The target is a DUF3558 domain-containing protein from Mycobacteriales.

Target sequence: MMDVGGRVSVSAIAAGVMLAGSLAAPGIASADEILPTGPNGVTYIRTESGRTLCGIEGDAVNCTVQFVNPPVASSGDIANSVTLNQNGSLTYLAADLGVIDPPHTVRYDQTYIANGWAVEAFEDGTRFTNNRTNEGFWVSVTDVNALGQM

Starting nanobody, numbered sequentially along the chain: EVQLVESGGGLVQPGGSLTLSCAASGFTFSDYQMAWYRQAPGKKRELVAGISSYGFPLLMDSVKGRFTISRDNAKNSVYLQMNSLRAEDTAVYYCATSRSFFSLASEDGLDLWGQGTLVTVSS

Computed backbone of the complex, before any changes:
């Protein structure tokens, strides 16, 4: 039985068994890797380029981003980070958000599950989807967009 | 009764220091993340600092190096140490709380607010 529980699955090993040919794996999907939560309840990730570093909680994600054209936060400061809320809103910040655990490097074209978020890394950005609310976000060094419910 | 009560505000000269305190009651303080916000006259309320239930701090760039945030779970209290105060630090300072650390960064993510304490930095 295919298990996408929160779109998480460890499948690729499927069944070299009697399935040869006639039940050829119905839907060979890449397994979503579940990332461990650190001692502070946060999963930390970084992109392969190292220009985006995020802390992930169940209700929110904060990403420190080396923005090419930094946005201005509502305070008037030049932003260095963005918070993605499970309700679909985002907030730009100029803040120092420390990392207390070594971040996991998310590889391009892979999907990860972290604290109830799906994280999909691409060469030009990273997509975050909250698995409970289905609110989606795009985060890159060039722009950040709320995508609405996915 | 669930409450957050700020104290320690007052008048101080530029370059001076103050310590703000926020006493919490009516909930399990050690499970909650805490933040300080401030609102200057005519301006939007803005995040100053936050601290996780585990003591991990978040500091806004405008106060980094001058302010320190801490908590004492045994006393159900969070503190903001403000050093090298400037005129632009003049504001009403509010204590606030959330279940989520990163939600401290958004006013909409805060569950409870105190009534505020005034800090005036003036020569």
């Amino acid at each position: 039985m295919m298990d996408v529980g929160g779109r998480v699955s460890v499948s690729a090993i499927a069944a070299g068994v009697m399935l040869a040919g006639s039940l050829a794996a119905p839907g060979i999907a890449s397994a979503d890797e579940i990332l461990p939560t650190g001692p502070n309840g946060v999963t930390y990730i970084r992109t392969e380029s190292g220009r985006t570093l995020c802390g992930i909680e169940g209700d929110a994600v904060n990403c420190t981003v080396q923005f090419v054209n930094p946005p201005v936060a509502s305070s008037g400061d030049i932003a260095n980070s963005v918070t993605l809320n499970q309700n679909g809103s985002l907030t730009y910040l100029a803040a120092d958000l420390g990392v207390i655990d070594p971040p996991h490097t998310v590889r391009y074209d892979q999907t990860y599950i972290a604290n109830g978020w799906a994280v999909e890394a691409f060469e030009d950005g990273t997509r975050f989807t909250n698995n409970r609310t289905n609110e989606g976000f795009w985060v890159s060094v060039t722009d950040v967009n709320a995508l609405g419910q996915m | 009764e669930v409450q957050l009560v700020e104290s320690g505000g007052g008048l101080v000269q530029p370059g001076g220091s103050l310590t703000l305190s926020c006493a919490a009651s009516g909930f399990t303080f050690s499970d909650y993340q805490m933040a300080w916000y401030r609102q200057a006259p005519g301006k939007k309320r803005e995040l100053v600092a936050g601290i996780s239930s585990y003591g991990f701090p978040l500091l806004m760039d405008s106060v980094k190096g001058r302010f320190t945030i801490s908590r004492d779970n045994a006393k159900n209290s969070v503190y903001l140490q403000m050093n090298s105060l400037r005129a632009e630090d003049t504001a009403v300072y509010y204590c606030a709380t959330s279940r989520s650390f990163f939600s401290l960064a958004s006013e909409d993510g805060l569950d409870l607010w105190g009534q505020g304490t005034l800090v005036t930095v003036s020569s």

Every structure and binding outcome described here is a computational prediction, not a measurement.

## Variant 1: A105F

The nanobody's A105, in CDR3, rests against target L93. In the starting design, A105F is predicted to favor binding, and it is carried forward. The ring keeps L93 and also reaches target N62, T83 and L97, probably covering a partly hydrophobic surface that alanine leaves open.

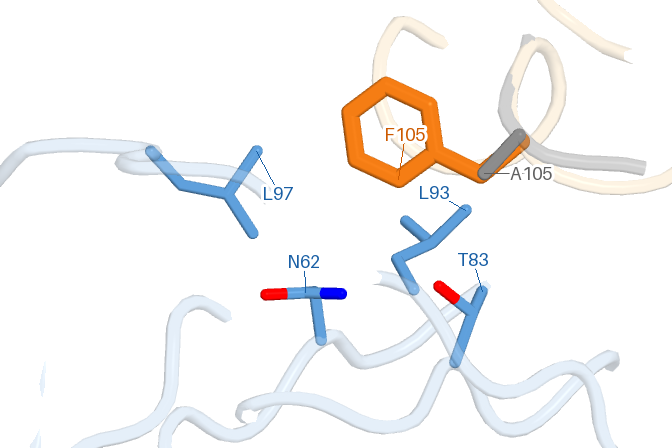
A105F beside target N62, T83, L93 and L97, with the old side chain gray, the new one orange and the target's residues blue. Dashes in these pictures mark polar contacts in a single prediction; some don't hold up in repeat predictions, and the text doesn't count them.

## Variant 2: F56Y+P57T

In CDR2, F56 only grazes target L97, and P57 has no lasting contact. The pair is predicted to improve on the best design so far, and both swaps stay. Y56 lies against target G98 and I100 and hydrogen-bonds to the G98 backbone, while T57 finds no steady partner. The added hydroxyl offers a plausible explanation, though neither swap is tested alone.

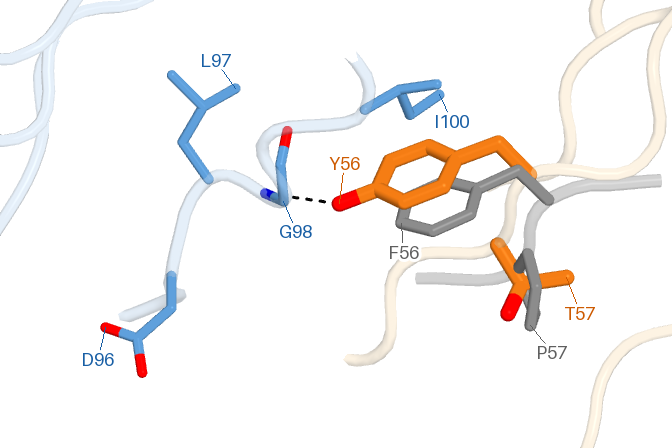
F56Y+P57T with target D96, L97, G98 and I100.

## Variant 3: Y54H+F101V

Y54 in CDR2 touches target N40 and I100, and F101 in CDR3 hydrogen-bonds through its backbone to target E57. The prediction is that these swaps greatly reduce binding, so they are dropped. No reliable binding arrangement emerges. Either large ring may help support its loop, but their effects cannot be separated.

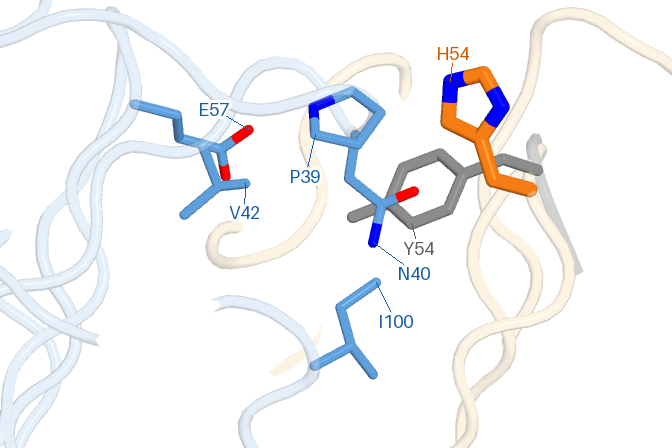
Y54H with target P39, N40, V42, E57 and I100.

## Variant 4: F102N

The nanobody's F102 nestles among target V42, G55, E57, A60, N62 and L97, with its backbone bonded to E57. The F102N variant is expected to associate far less readily than the best design so far. Its placement is uncertain, presumably because a small polar amide cannot replace the ring's broad packing.

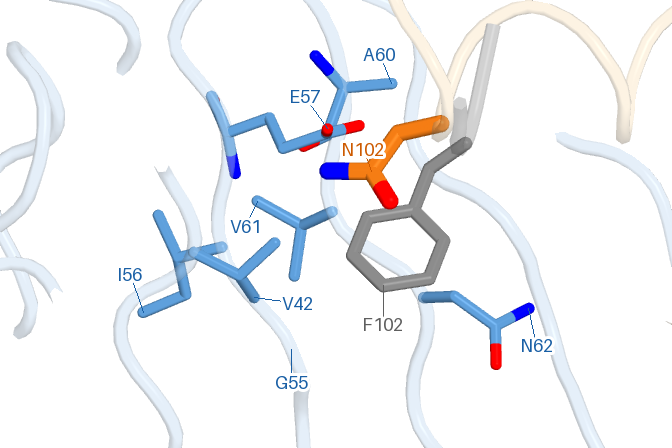
F102N laid onto the earlier design's pose, near target V42, G55, E57, A60 and N62.

## Variant 5: Y54R+Y56F

Y54 contacts target N40 and I100, while Y56 contacts target I100 and bonds to the G98 backbone. Placed in the best design so far, the pair appears unfavorable to predicted binding. R54 keeps target N40 and bonds to the P39 backbone but leaves I100. F56 touches target N40 and I100 without the G98 bond. The missing hydroxyl may matter, although arginine could share the cost.

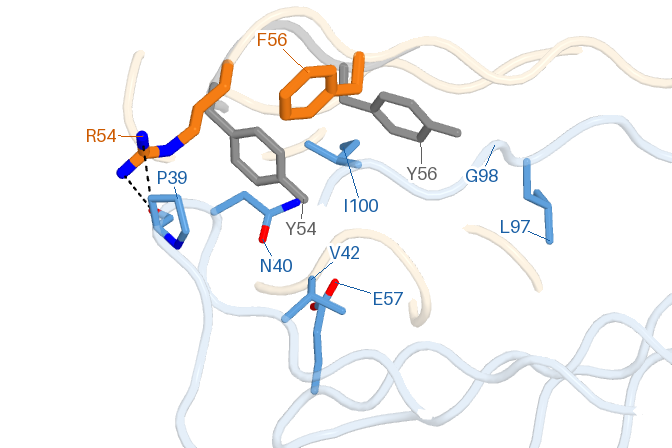
Y54R+Y56F with target P39, N40, G98 and I100.

## Variant 6: S103M+S106Q

Both CDR3 serines make only glancing contact, S103 with target D59, A60 and N85, and S106 with target N85, S89 and T91. Computed binding is about unchanged, and the serines stay. M103 packs more fully against the same neighbors, and Q106 hydrogen-bonds to target N85 and T91. The nanobody's F105 slips off target T83, so gains and losses may cancel.

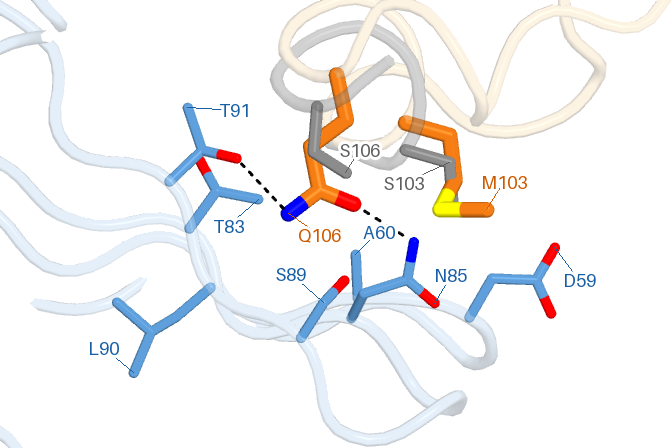
S103M+S106Q with target D59, A60, N85 and T91.

## Variant 7: R99K+F102T

In CDR3, R99 brushes target D59, and F102 covers the patch around target V42, G55 and A60. These swaps sharply reduce predicted binding and leave no dependable model of the complex. Losing the ring is a likely cause, given F102N, but a contribution from R99K cannot be excluded.

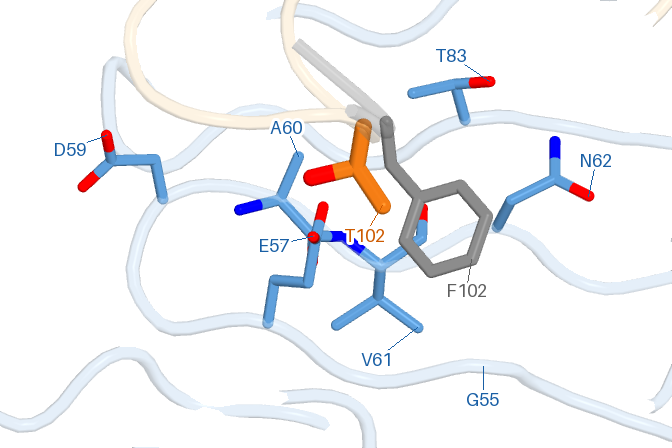
F102T laid onto the earlier design's pose, near target G55, E57, A60 and N62.

## Variant 8: R99T

This swap changes only R99, with its faint contact to target D59. The variant is predicted to associate less readily than the best design so far. T99 skims target E57, D59 and Q86. The nanobody's S100 and F102 lose some packing, although S100 and S106 gain hydrogen bonds. Arginine may help shape the loop or complement the target's nearby acidic side chains.

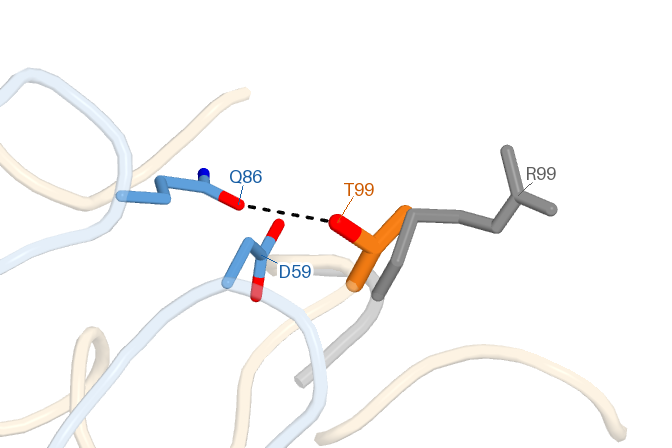
R99T with target D59 and Q86.

## Variant 9: S100V

The nanobody's S100 sits against target E57 and D59 and hydrogen-bonds to D59. In the prediction, S100V seems highly unfavorable to binding, and the complex has no settled geometry. Valine cannot supply that side-chain bond, and its branched, nonpolar bulk probably fits poorly beside the carboxylates.

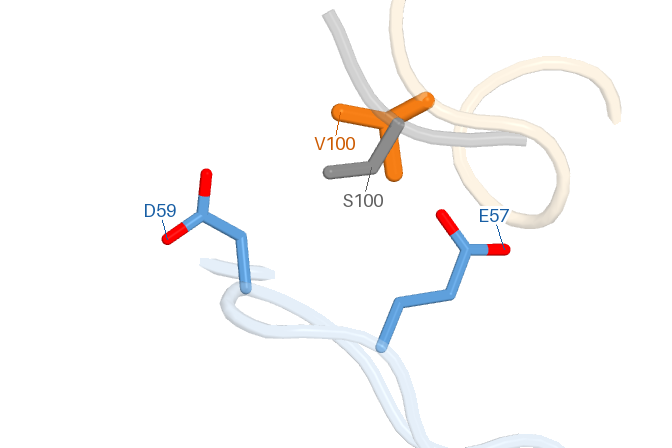
S100V with target E57 and D59.

## Variant 10: S103A

The nanobody's S103 lightly touches target D59, A60 and N85. With alanine, modelled binding is essentially unchanged, and the swap is not kept. A103 still grazes target D59 and A60, which suggests that this serine's hydroxyl contributes little.

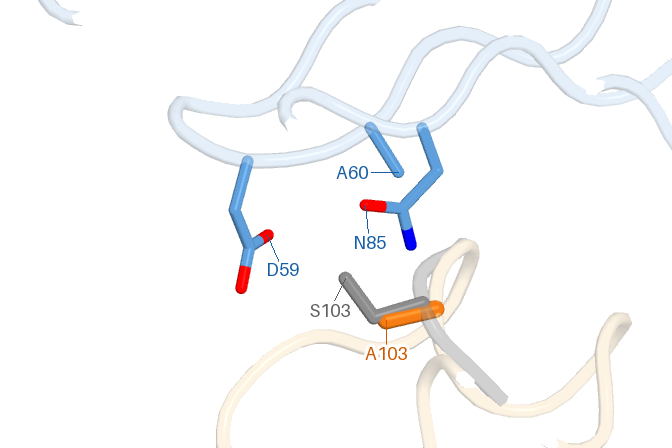
S103A with target D59, A60 and N85.

## Variant 11: F105K

F105 lies on target N62, T83 and L93 in the best design so far. Lysine is predicted to reduce binding severely, and the nanobody cannot be placed reliably. A flexible, charged chain is probably a poor substitute for a flat ring against the target's leucine.

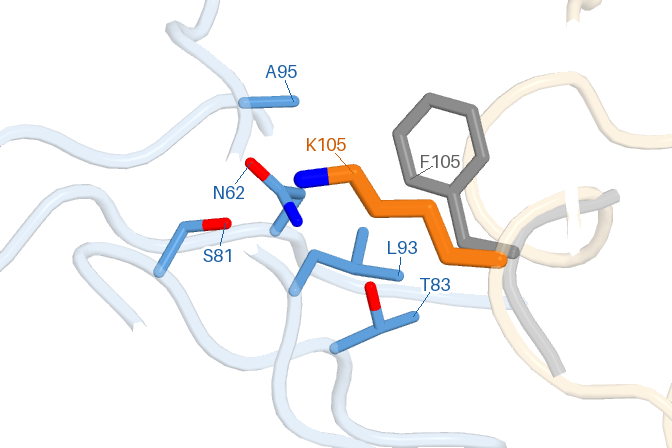
F105K laid onto the earlier design's pose, near target N62, T83 and L93.

## Variant 12: S103Y

Tyrosine replaces S103, which scarcely meets target D59, A60 and N85. This variant is expected to associate much less readily than the best design so far. Y103 packs against those residues and hydrogen-bonds to target N85, Q86 and the D59 backbone. However, the nanobody's S100 loses packing on target E57 and D59, and F105 leaves target T83. The rigid ring may displace the loop, though the contacts do not fully explain so large a drop.

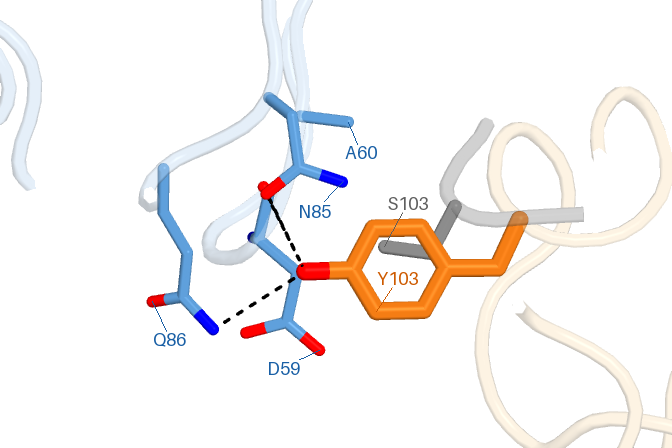
S103Y with target D59, A60, N85 and Q86.

## Variant 13: S100T+F102M

S100 bonds to target D59, and F102 spreads across target V42, G55, A60 and their neighbors. Together, the swaps look strongly unfavorable to computed binding, and no trustworthy arrangement results. Threonine retains a hydroxyl and methionine remains hydrophobic, so shape probably matters at one or both positions.

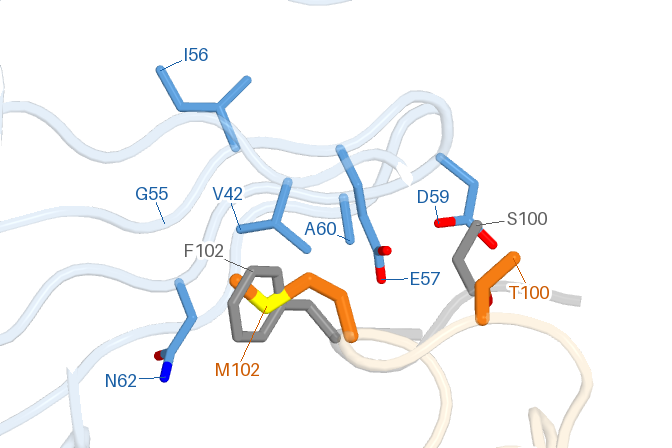
S100T+F102M with target V42, G55, E57, D59 and A60.

## Variant 14: S103N

Asparagine replaces S103, at the fringe of target D59, A60 and N85. Predicted binding improves relative to the best design so far, and the swap is carried forward. N103 hydrogen-bonds to target D59 and the Q86 backbone. Farther along CDR3, S106 and D108 gain bonds to target N85, and the G109 backbone to target Q86. A compact amide seems able to bridge these target loops, whereas serine is too short, alanine and methionine lack suitable polar groups, and tyrosine may be too bulky.

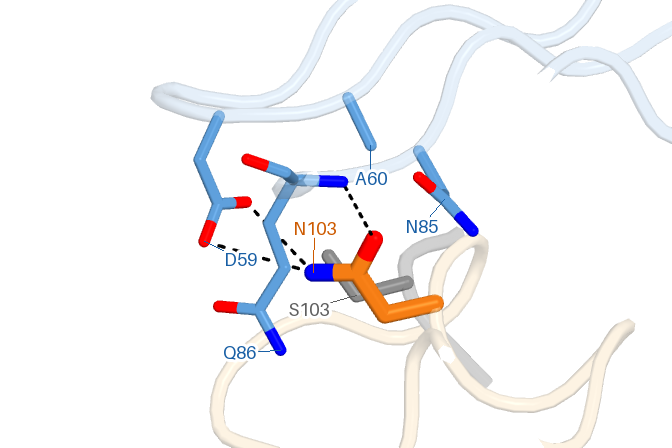
S103N with target D59, A60, N85 and Q86.

## Variant 15: S100H

The nanobody's S100 now rests on target E57 and still bonds to D59. Histidine is predicted to cut binding sharply. H100 hardly reaches either residue, and N103 loses its hold on target Q86, despite backbone bonds gained elsewhere with target A94 and D96. As with valine, the site seems not to accommodate a larger side chain.

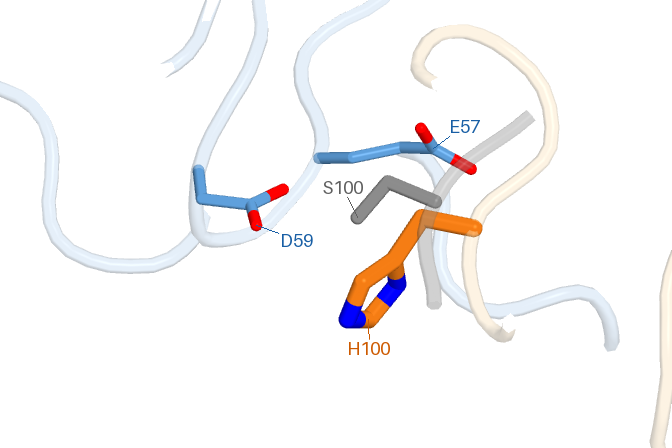
S100H with target E57 and D59.

## Variant 16: L110H

L110 in CDR3 has only a marginal contact with target Q86. The L110H variant is modelled to associate far less readily than the best design so far. H110 makes no consistent target contact, and CDR2 contacts shift, with Y56 losing a bond to the target's L97 backbone. Leucine may support the nanobody's own loop structure, since its direct contact does not explain the loss.

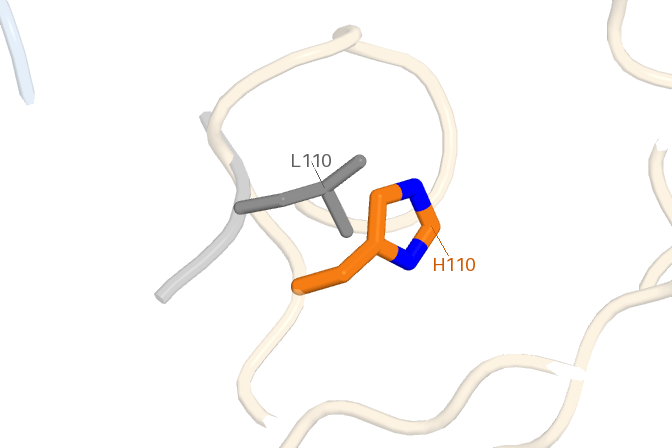
L110H, with no target residue close enough to be drawn.

## Variant 17: F105R

F105 now leans on target L93 and L97. Placed in the best design so far, F105R appears very unfavorable to predicted binding, and no clear bound orientation emerges. This echoes lysine and suggests that the patch rewards a nonpolar surface and tolerates positive charge poorly.

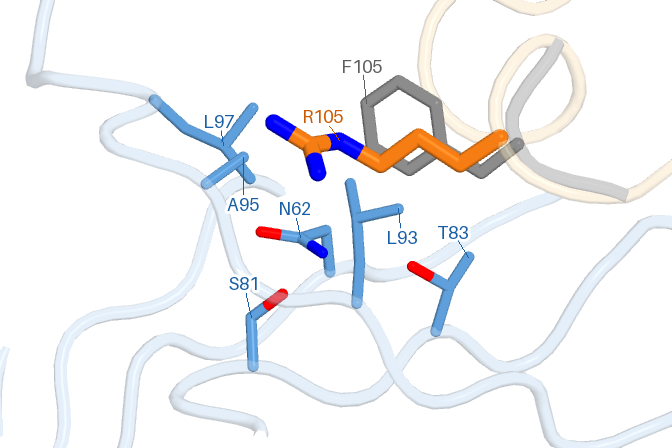
F105R laid onto the earlier design's pose, near target N62, T83, L93 and L97.

## The best design and what the target favors

The best design overall carries F56Y+P57T+S103N+A105F. It is predicted to bind far better than the start, and its interface is modelled with confidence.

Final sequence: EVQLVESGGGLVQPGGSLTLSCAASGFTFSDYQMAWYRQAPGKKRELVAGISSYGYTLLMDSVKGRFTISRDNAKNSVYLQMNSLRAEDTAVYYCATSRSFFNLFSEDGLDLWGQGTLVTVSS

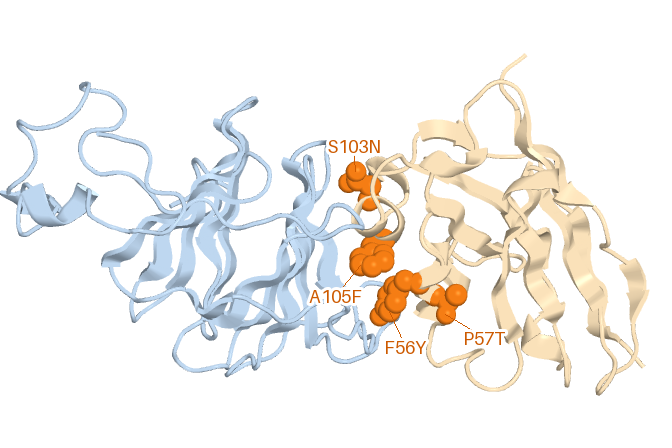
The whole final complex, with the target pale blue, the nanobody pale orange and the side chains that differ from the start as orange spheres.

The predictions favor an interface carried mainly by CDR3, with phenylalanine at nanobody positions 102 and 105. F102 covers target V42, G55, E57, A60 and N62, while F105 covers target L93 and L97. Around these rings, they favor compact polar side chains: S100 bonding to target D59, and N103 linking target D59 to Q86. The backbones of F101 and F102 hold target E57. In CDR2, the preferred combination has Y54 and Y56 against target I100, with Y56 also bonding to the target's backbone.

The predictions argue against removing the ring at nanobody position 102, placing positive charge at 105, enlarging 100 or putting tyrosine at 103. They also favor keeping R99 and L110, although both hardly touch the target. Extra contacts from a new side chain are no guarantee of better predicted binding, so each swap is best judged together with its effect on the rest of the interface.